Engineer: The target is Phage ABA sandwich domain-containing protein.

Target sequence: MGQVLSIEQMKHLKELGLDTSDASMCFEWNESDSDNMVVTSLDADTNYDYYRTTYTLQDILDKLPCFIGNQVLTIQKLADSYTCLYMEPYSRSIIKITESKELINAAYDMLCWCIENGYVKVGKEE

Starting minibinder sequence: PDFQRIFELLQELLKELSRDEVRKVFDQMEEFVEEMGDNMTDESVIAMLEKLAKQVGHKNADEIVELAKRSGDKIFAFFIVVGTMDAYLNQ

Predicted structure:
Amino acid sequence: MGQVLSIEQMKHLKELGLDTSDASMCFEWNESDSDNMVVTSLDADTNYDYYRTTYTLQDILDKLPCFIGNQVLTIQKLADSYTCLYMEPYSRSIIKITESKELINAAYDMLCWCIENGYVKVGKEE
Amino acid sequence: PDFQRIFELLQELLKELSRDEVRKVFDQMEEFVEEMGDNMTDESVIAMLEKLAKQVGHKNADEIVELAKRSGDKIFAFFIVVGTMDAYLNQ
């Protein structure tokens, strides 16, 4: 589905070192019926046996810096895709673009790039 | 994802051009934007990209033009090129 990150995408963020305890949603399921996995609020009480945290688009955007240098995080809706870019508003100077048919995936790709390039801090070491 | 690919190809190309060569191309793009203003069209931006690609003479420039031609927003593709060069020149 395109409303939250997949289990594999969340696993990758954790492998990159991101603390994902701030997620607002989770996948939940019962041991006897794993084919009926549902997405619900993380802090909701539930009758499910298992859960895994996941990010919404909002969760991803909340992790992304507003600026990298003078470039501001910008989202563009296009005819058949979405882009996330870090772009200076006046000059339109662009240091990174990510693109996908689903906005959440473009945002995910940007978050991964930001972590890999040190624009989003992971870990707490000096 | 045509626009991300245009950006990536251009970043690679810019590593192979001198700063003066990039400035020369960028200045032509900015003059075009100023001259055309609100009269910019899909056809005019593609023609400008083709002209610049011929001046550069690099396969990445040719591929960028082909991606812009097939893209769903040719004017946006053109401004991706402008903005990527601008970021390079301001480093």

Analyst: All structures and binding effects here are inferred by computation, not measured.

Engineer: Would swapping the starting binder for the G83S mutant, changed in helix 5, improve our hit?

Analyst: No, a large setback is predicted. The binder's G83 forms a backbone-to-backbone hydrogen bond with target I94, and with serine there is no reliable bound arrangement. Such a close approach of two backbones may leave no room for a side chain.

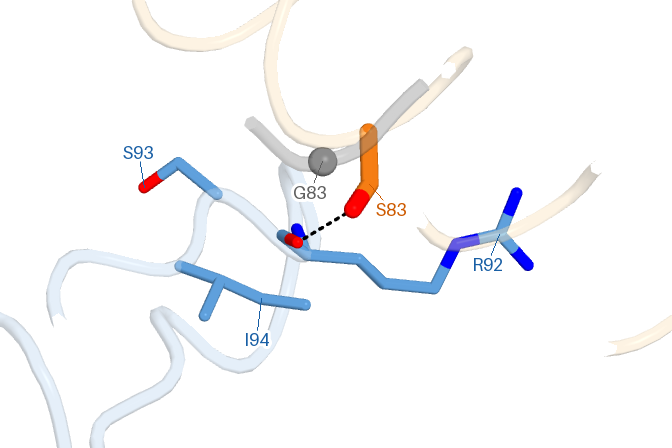
G83S beside target R92, S93 and I94, with the old side chain in gray, the new one in orange and target residues in blue. Throughout, dashed lines are the polar contacts of just the one model drawn; the text counts only contacts that most of the models share.

Engineer: Does K59E, in helix 4, disrupt association with the target?

Analyst: No, predicted association is essentially unaffected. Neither lysine nor glutamate keeps up a contact with the target, which probably explains why reversing the charge matters so little. K59 stays.

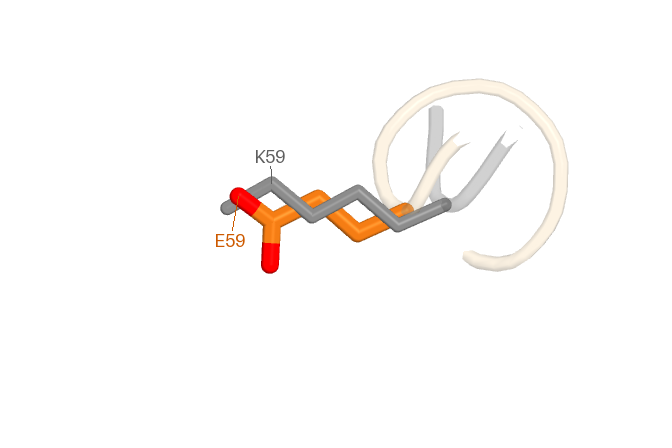
K59E, with no target residue near enough to draw.

Engineer: Is complex formation favoured or disfavoured by Q4K, in helix 1?

Analyst: Strongly disfavoured, in the prediction. The binder's Q4 rests against target T98 and hydrogen bonds to target E99 through both its backbone and its side chain. The mutant cannot be placed with confidence, perhaps because lysine cannot reproduce the amide's bond to the target backbone.

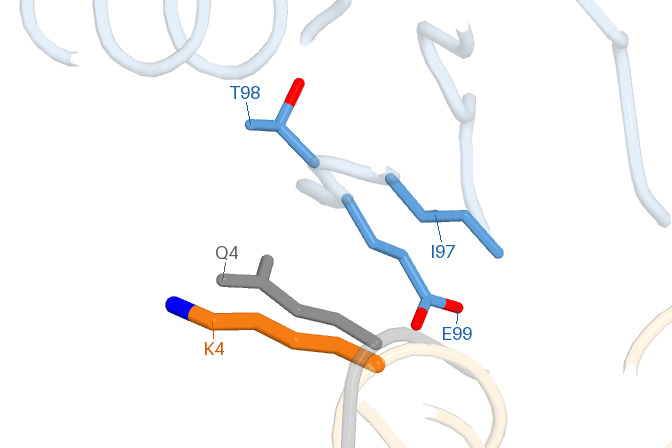
Q4K beside target I97, T98 and E99.

Engineer: Would the loop mutation G72K improve our hit?

Analyst: Yes, an improvement is predicted. Glycine has no lasting contact, whereas lysine lies against target A79 and forms a salt bridge with target D80. The binder's neighbouring D73 also gains packing against target L78 and a hydrogen bond to the backbone of target A79, although binder Q4 loses target T98. The loop appears to become an extra anchor, and this mutant becomes the parent sequence for what follows.

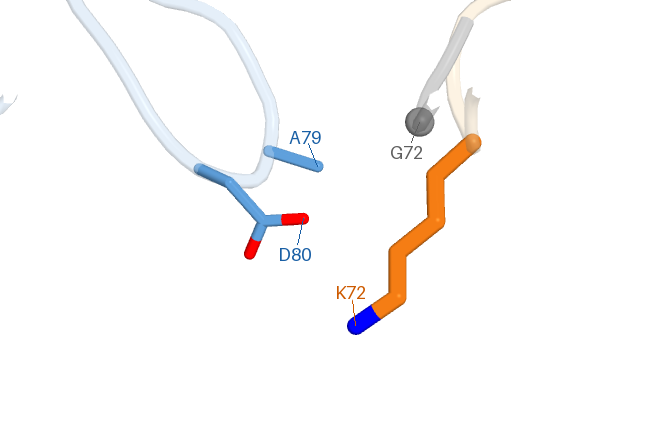
G72K beside target A79 and D80.

Engineer: Does I80L, in helix 5, disrupt association?

Analyst: No, association is predicted to be promoted. Isoleucine meets only target I97, while leucine spans target I94 and I97. Binder F76 also gains target I97, and binder F7 gives up target I94. Moving the branch farther from the backbone seems to suit this hydrophobic surface. I80L joins G72K in the parent sequence.

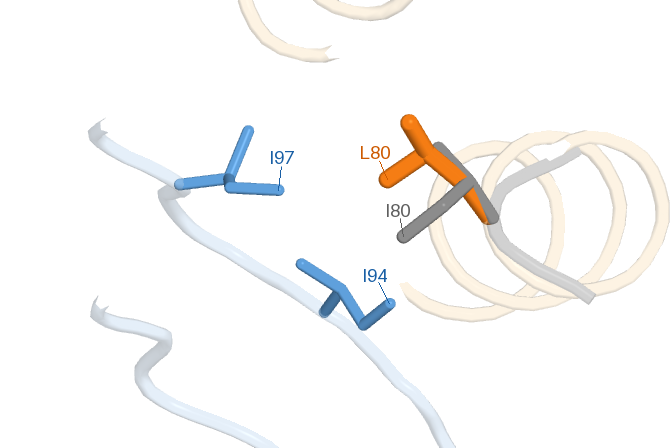
I80L beside target I94 and I97.

Engineer: Is complex formation favoured or disfavoured by F79Y, in the same helix?

Analyst: Neither; predicted formation is about the same. Both rings lie against target R92, and binder A87 picks up target I95 without evident benefit. The added hydroxyl seems merely tolerated, so F79 stays.

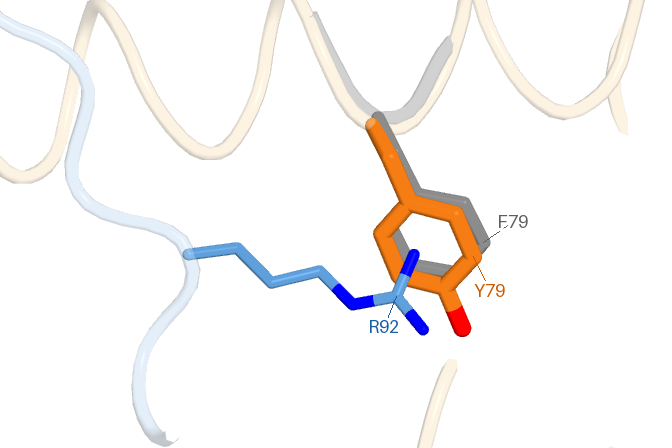
F79Y beside target R92.

Engineer: Would swapping the parent sequence for the helix 5 mutant F76M improve our hit?

Analyst: No, that is a predicted setback. The binder's F76 contacts target Q76, L78 and I97, but methionine only grazes target Q76. Binder L80 also loses target I94 and I97, and binder F3 loses its packing against target E99. The broad ring may seat the surrounding interface in a way a flexible chain cannot.

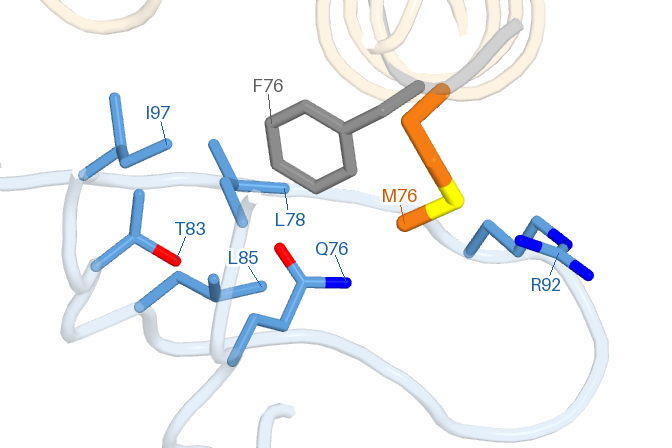
F76M among target Q76, L78, T83, L85, R92 and I97.

Engineer: Does F76I disrupt association?

Analyst: Yes, severe disruption is predicted. The ring's contacts with target Q76, L78 and I97 give way to a complex with no dependable geometry. Hydrophobicity alone appears insufficient, since a short, branched side chain probably cannot cover the same stretch of the target's strands.

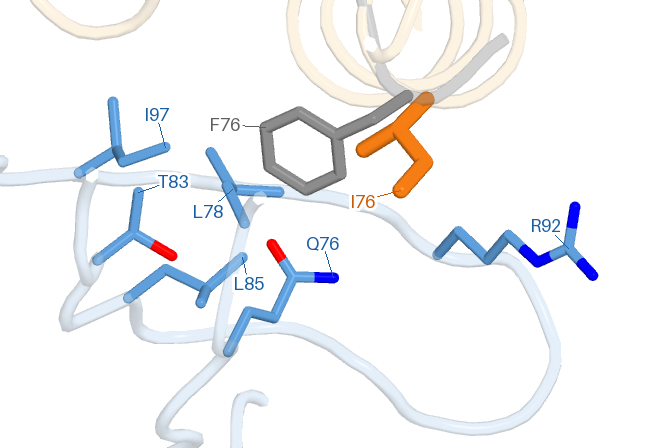
F76I among target Q76, L78, T83, L85, R92 and I97.

Engineer: Is complex formation favoured or disfavoured by the loop mutation D73H?

Analyst: Heavily disfavoured, as modelled. The binder's D73 sits against target L78 and hydrogen bonds to the backbone of target A79, while the mutant has no convincing placement. A compact carboxylate is a good acceptor for a backbone amide, and the bulkier histidine may not fit that geometry.

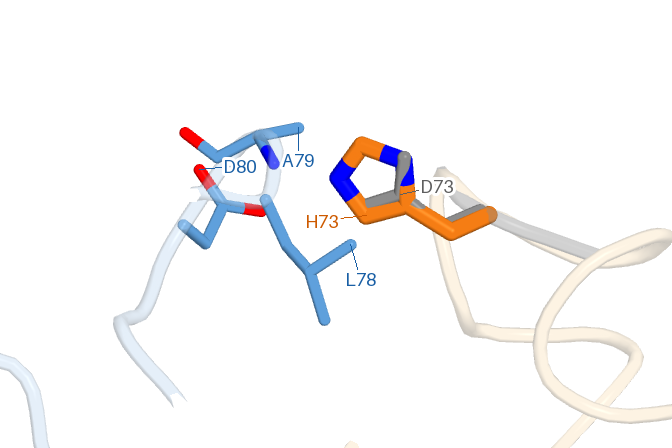
D73H laid onto the parent sequence's pose, beside target L78, A79 and D80.

Engineer: Would adopting V82K, in helix 5, improve our hit?

Analyst: Yes, predicted binding improves. Valine has no persistent target contact and lysine only brushes target S91, so the contacts do not explain the gain. The parent sequence now carries G72K, I80L and V82K.

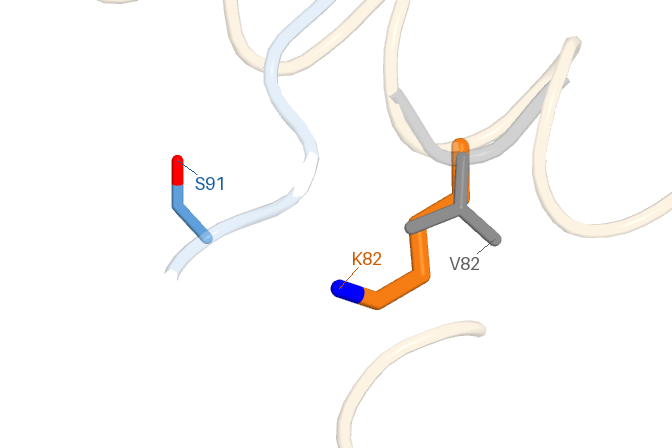
V82K beside target S91.

Engineer: Does E8D, in helix 1, disrupt association?

Analyst: No, association is expected to stay much the same. The mutation shortens the side chain and keeps its charge, and neither version steadily engages the target. The parent sequence keeps E8.

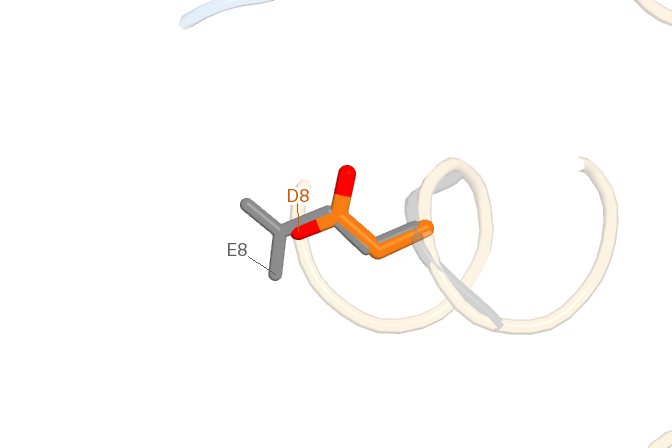
E8D, with no target residue within drawing range.

Engineer: Is complex formation favoured or disfavoured by F7L, also in helix 1?

Analyst: The prediction disfavours it by a wide margin. The binder's F7 lies along target I95, K96 and I97, and with leucine no trustworthy complex emerges. Leucine is still hydrophobic, but likely lacks the reach and flat face to cover that strand.

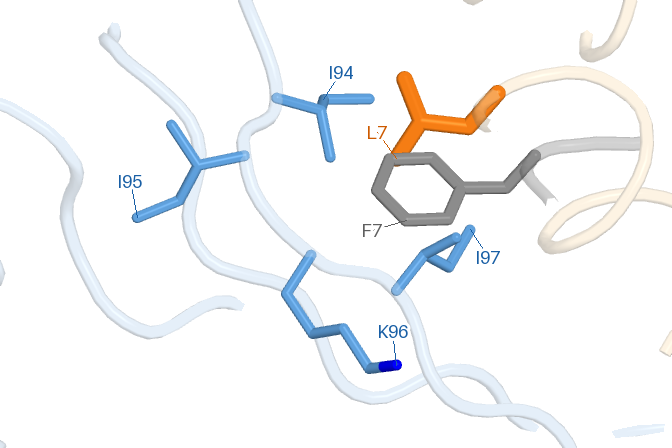
F7L beside target I94, I95, K96 and I97.

Engineer: Would replacing the parent sequence with the L80M mutant improve our hit?

Analyst: No, the computed setback is large. Methionine contacts target I94 and I97 just as leucine does, so the contacts do not account for it. Since isoleucine also fares worse than leucine, the exact shape of the side chain probably matters here.

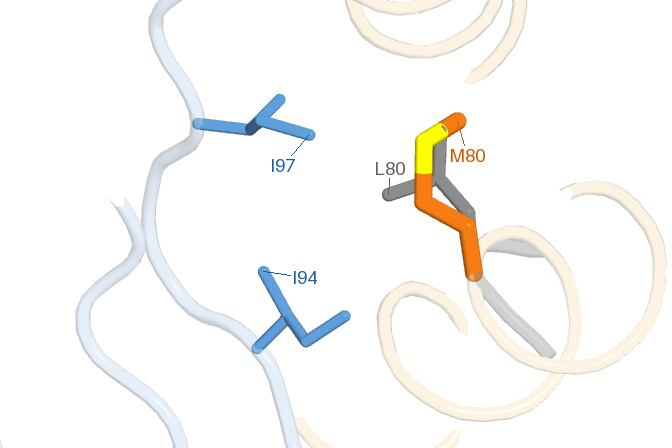
L80M beside target I94 and I97.

Engineer: Does T84V, in helix 5, disrupt association?

Analyst: No, modelled association is about unchanged. Threonine skims target I94, and valine, with a methyl in place of the hydroxyl, settles against it more fully. That closer contact brings no clear advantage, so T84 stays.

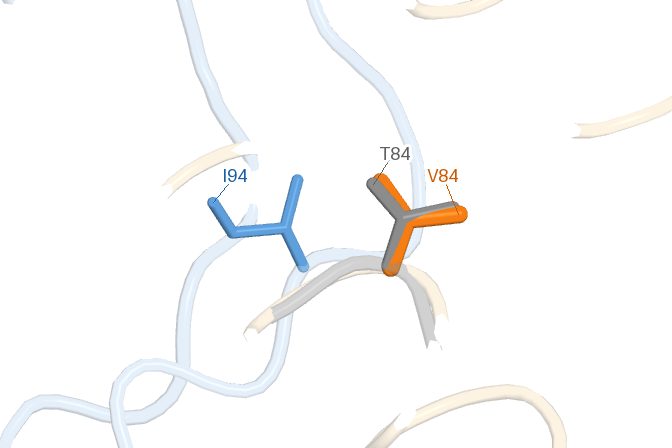
T84V beside target I94.

Engineer: Is complex formation favoured or disfavoured by G83F?

Analyst: Strongly disfavoured, according to the prediction. Glycine hydrogen bonds to the backbone of target I94, whereas the mutant finds no well-defined position on the target. Small polar serine and large nonpolar phenylalanine both fare badly, which suggests that the problem is space.

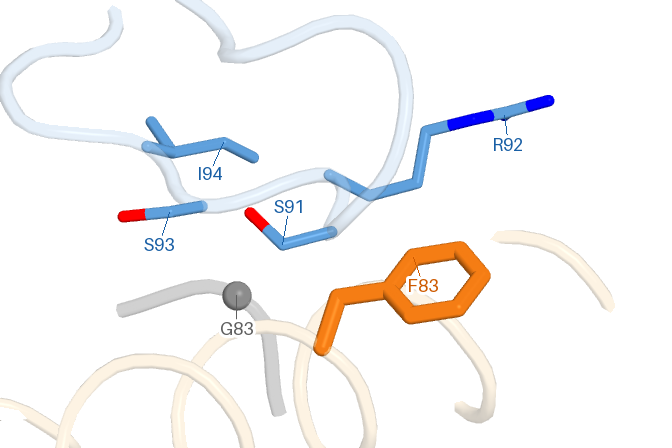
G83F beside target S91, R92, S93 and I94.

Engineer: Would switching to the F76N mutant improve our hit?

Analyst: No, a setback is expected. Of the ring's partners, target Q76, L78 and I97, asparagine keeps only L78. Binder L80 loses target I94, and binder F3 shifts its packing from target E99 to I97. Like methionine and isoleucine, this small amide seems unable to replace the aromatic surface.

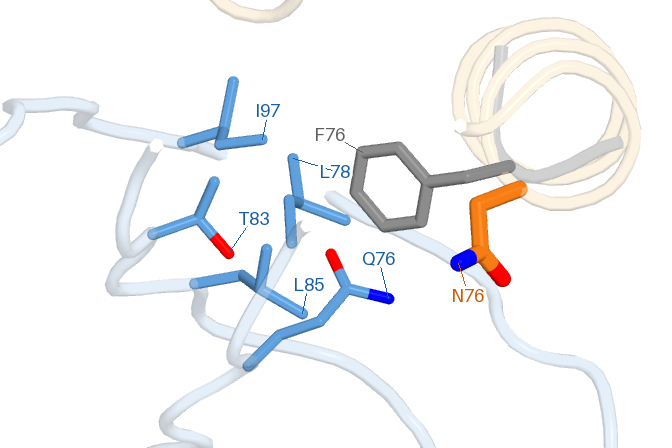
F76N among target Q76, L78, T83, L85 and I97.

Engineer: Does D2Y, at the start of helix 1, disrupt association?

Analyst: No, it is predicted to be largely unaffected. Both residues hydrogen bond to target E99 through their backbone, which may be why the side chain can vary. Binder K72 gains packing against target D80, and binder F76 against target L85, without a clear benefit. D2 stays.

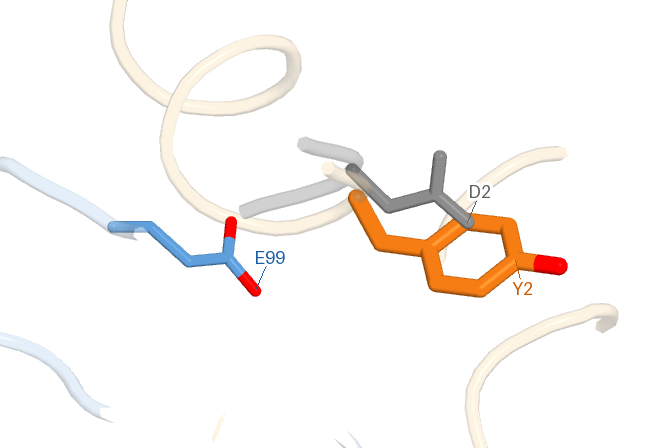
D2Y beside target E99.

Engineer: Is complex formation favoured or disfavoured by P1I, at the binder's N-terminus?

Analyst: Disfavoured, as computed. Proline rests against target E99, while isoleucine makes a backbone hydrogen bond to it instead, and binder K72 gains packing against target D80. Those additions apparently do not make up for proline's packing or rigidity, so P1 stays.

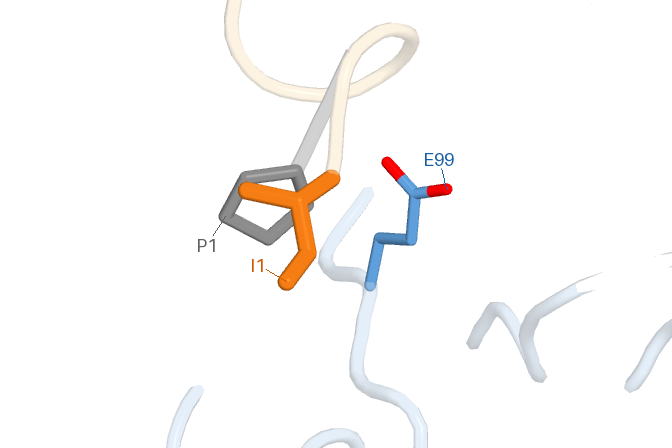
P1I beside target E99.

Engineer: Which design comes out best overall?

Analyst: The one carrying G72K, I80L and V82K. It is predicted to bind far better than the start, and its interface is modelled with confidence.

Final sequence: PDFQRIFELLQELLKELSRDEVRKVFDQMEEFVEEMGDNMTDESVIAMLEKLAKQVGHKNADEIVELAKRSKDKIFAFFLVKGTMDAYLNQ

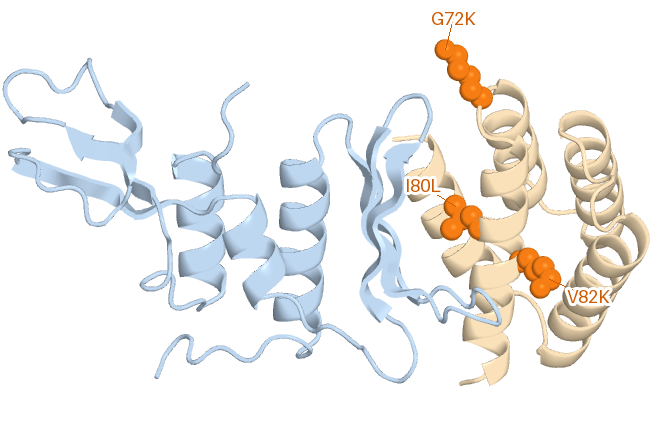
The whole final complex, with the target in pale blue, the binder in pale orange and the side chains from G72K, I80L and V82K as orange spheres.

Engineer: What does this target want from a binder?

Analyst: The predictions favour closely fitted hydrophobic side chains over target L78 and the stretch from I94 to I97. On the binder, that means phenylalanine at 7 and 76 and leucine at 80, with glycine at 83 so the backbone can reach target I94.

Around that core, they favour polar anchors. Binder K72 pairs with target D80, binder D73 bonds to the backbone of target A79, and the binder's first four residues gather around target E99, with proline preferred at 1 and glutamine at 4. Lysine is also favoured at binder position 82, for unclear reasons, while positions 2, 8, 59, 79 and 84 each tolerate the mutation tried.

They argue against adding a side chain at binder position 83, trading either ring at 7 or 76 for something smaller, putting methionine at 80, or giving up the side-chain hydrogen bonds of Q4 and D73.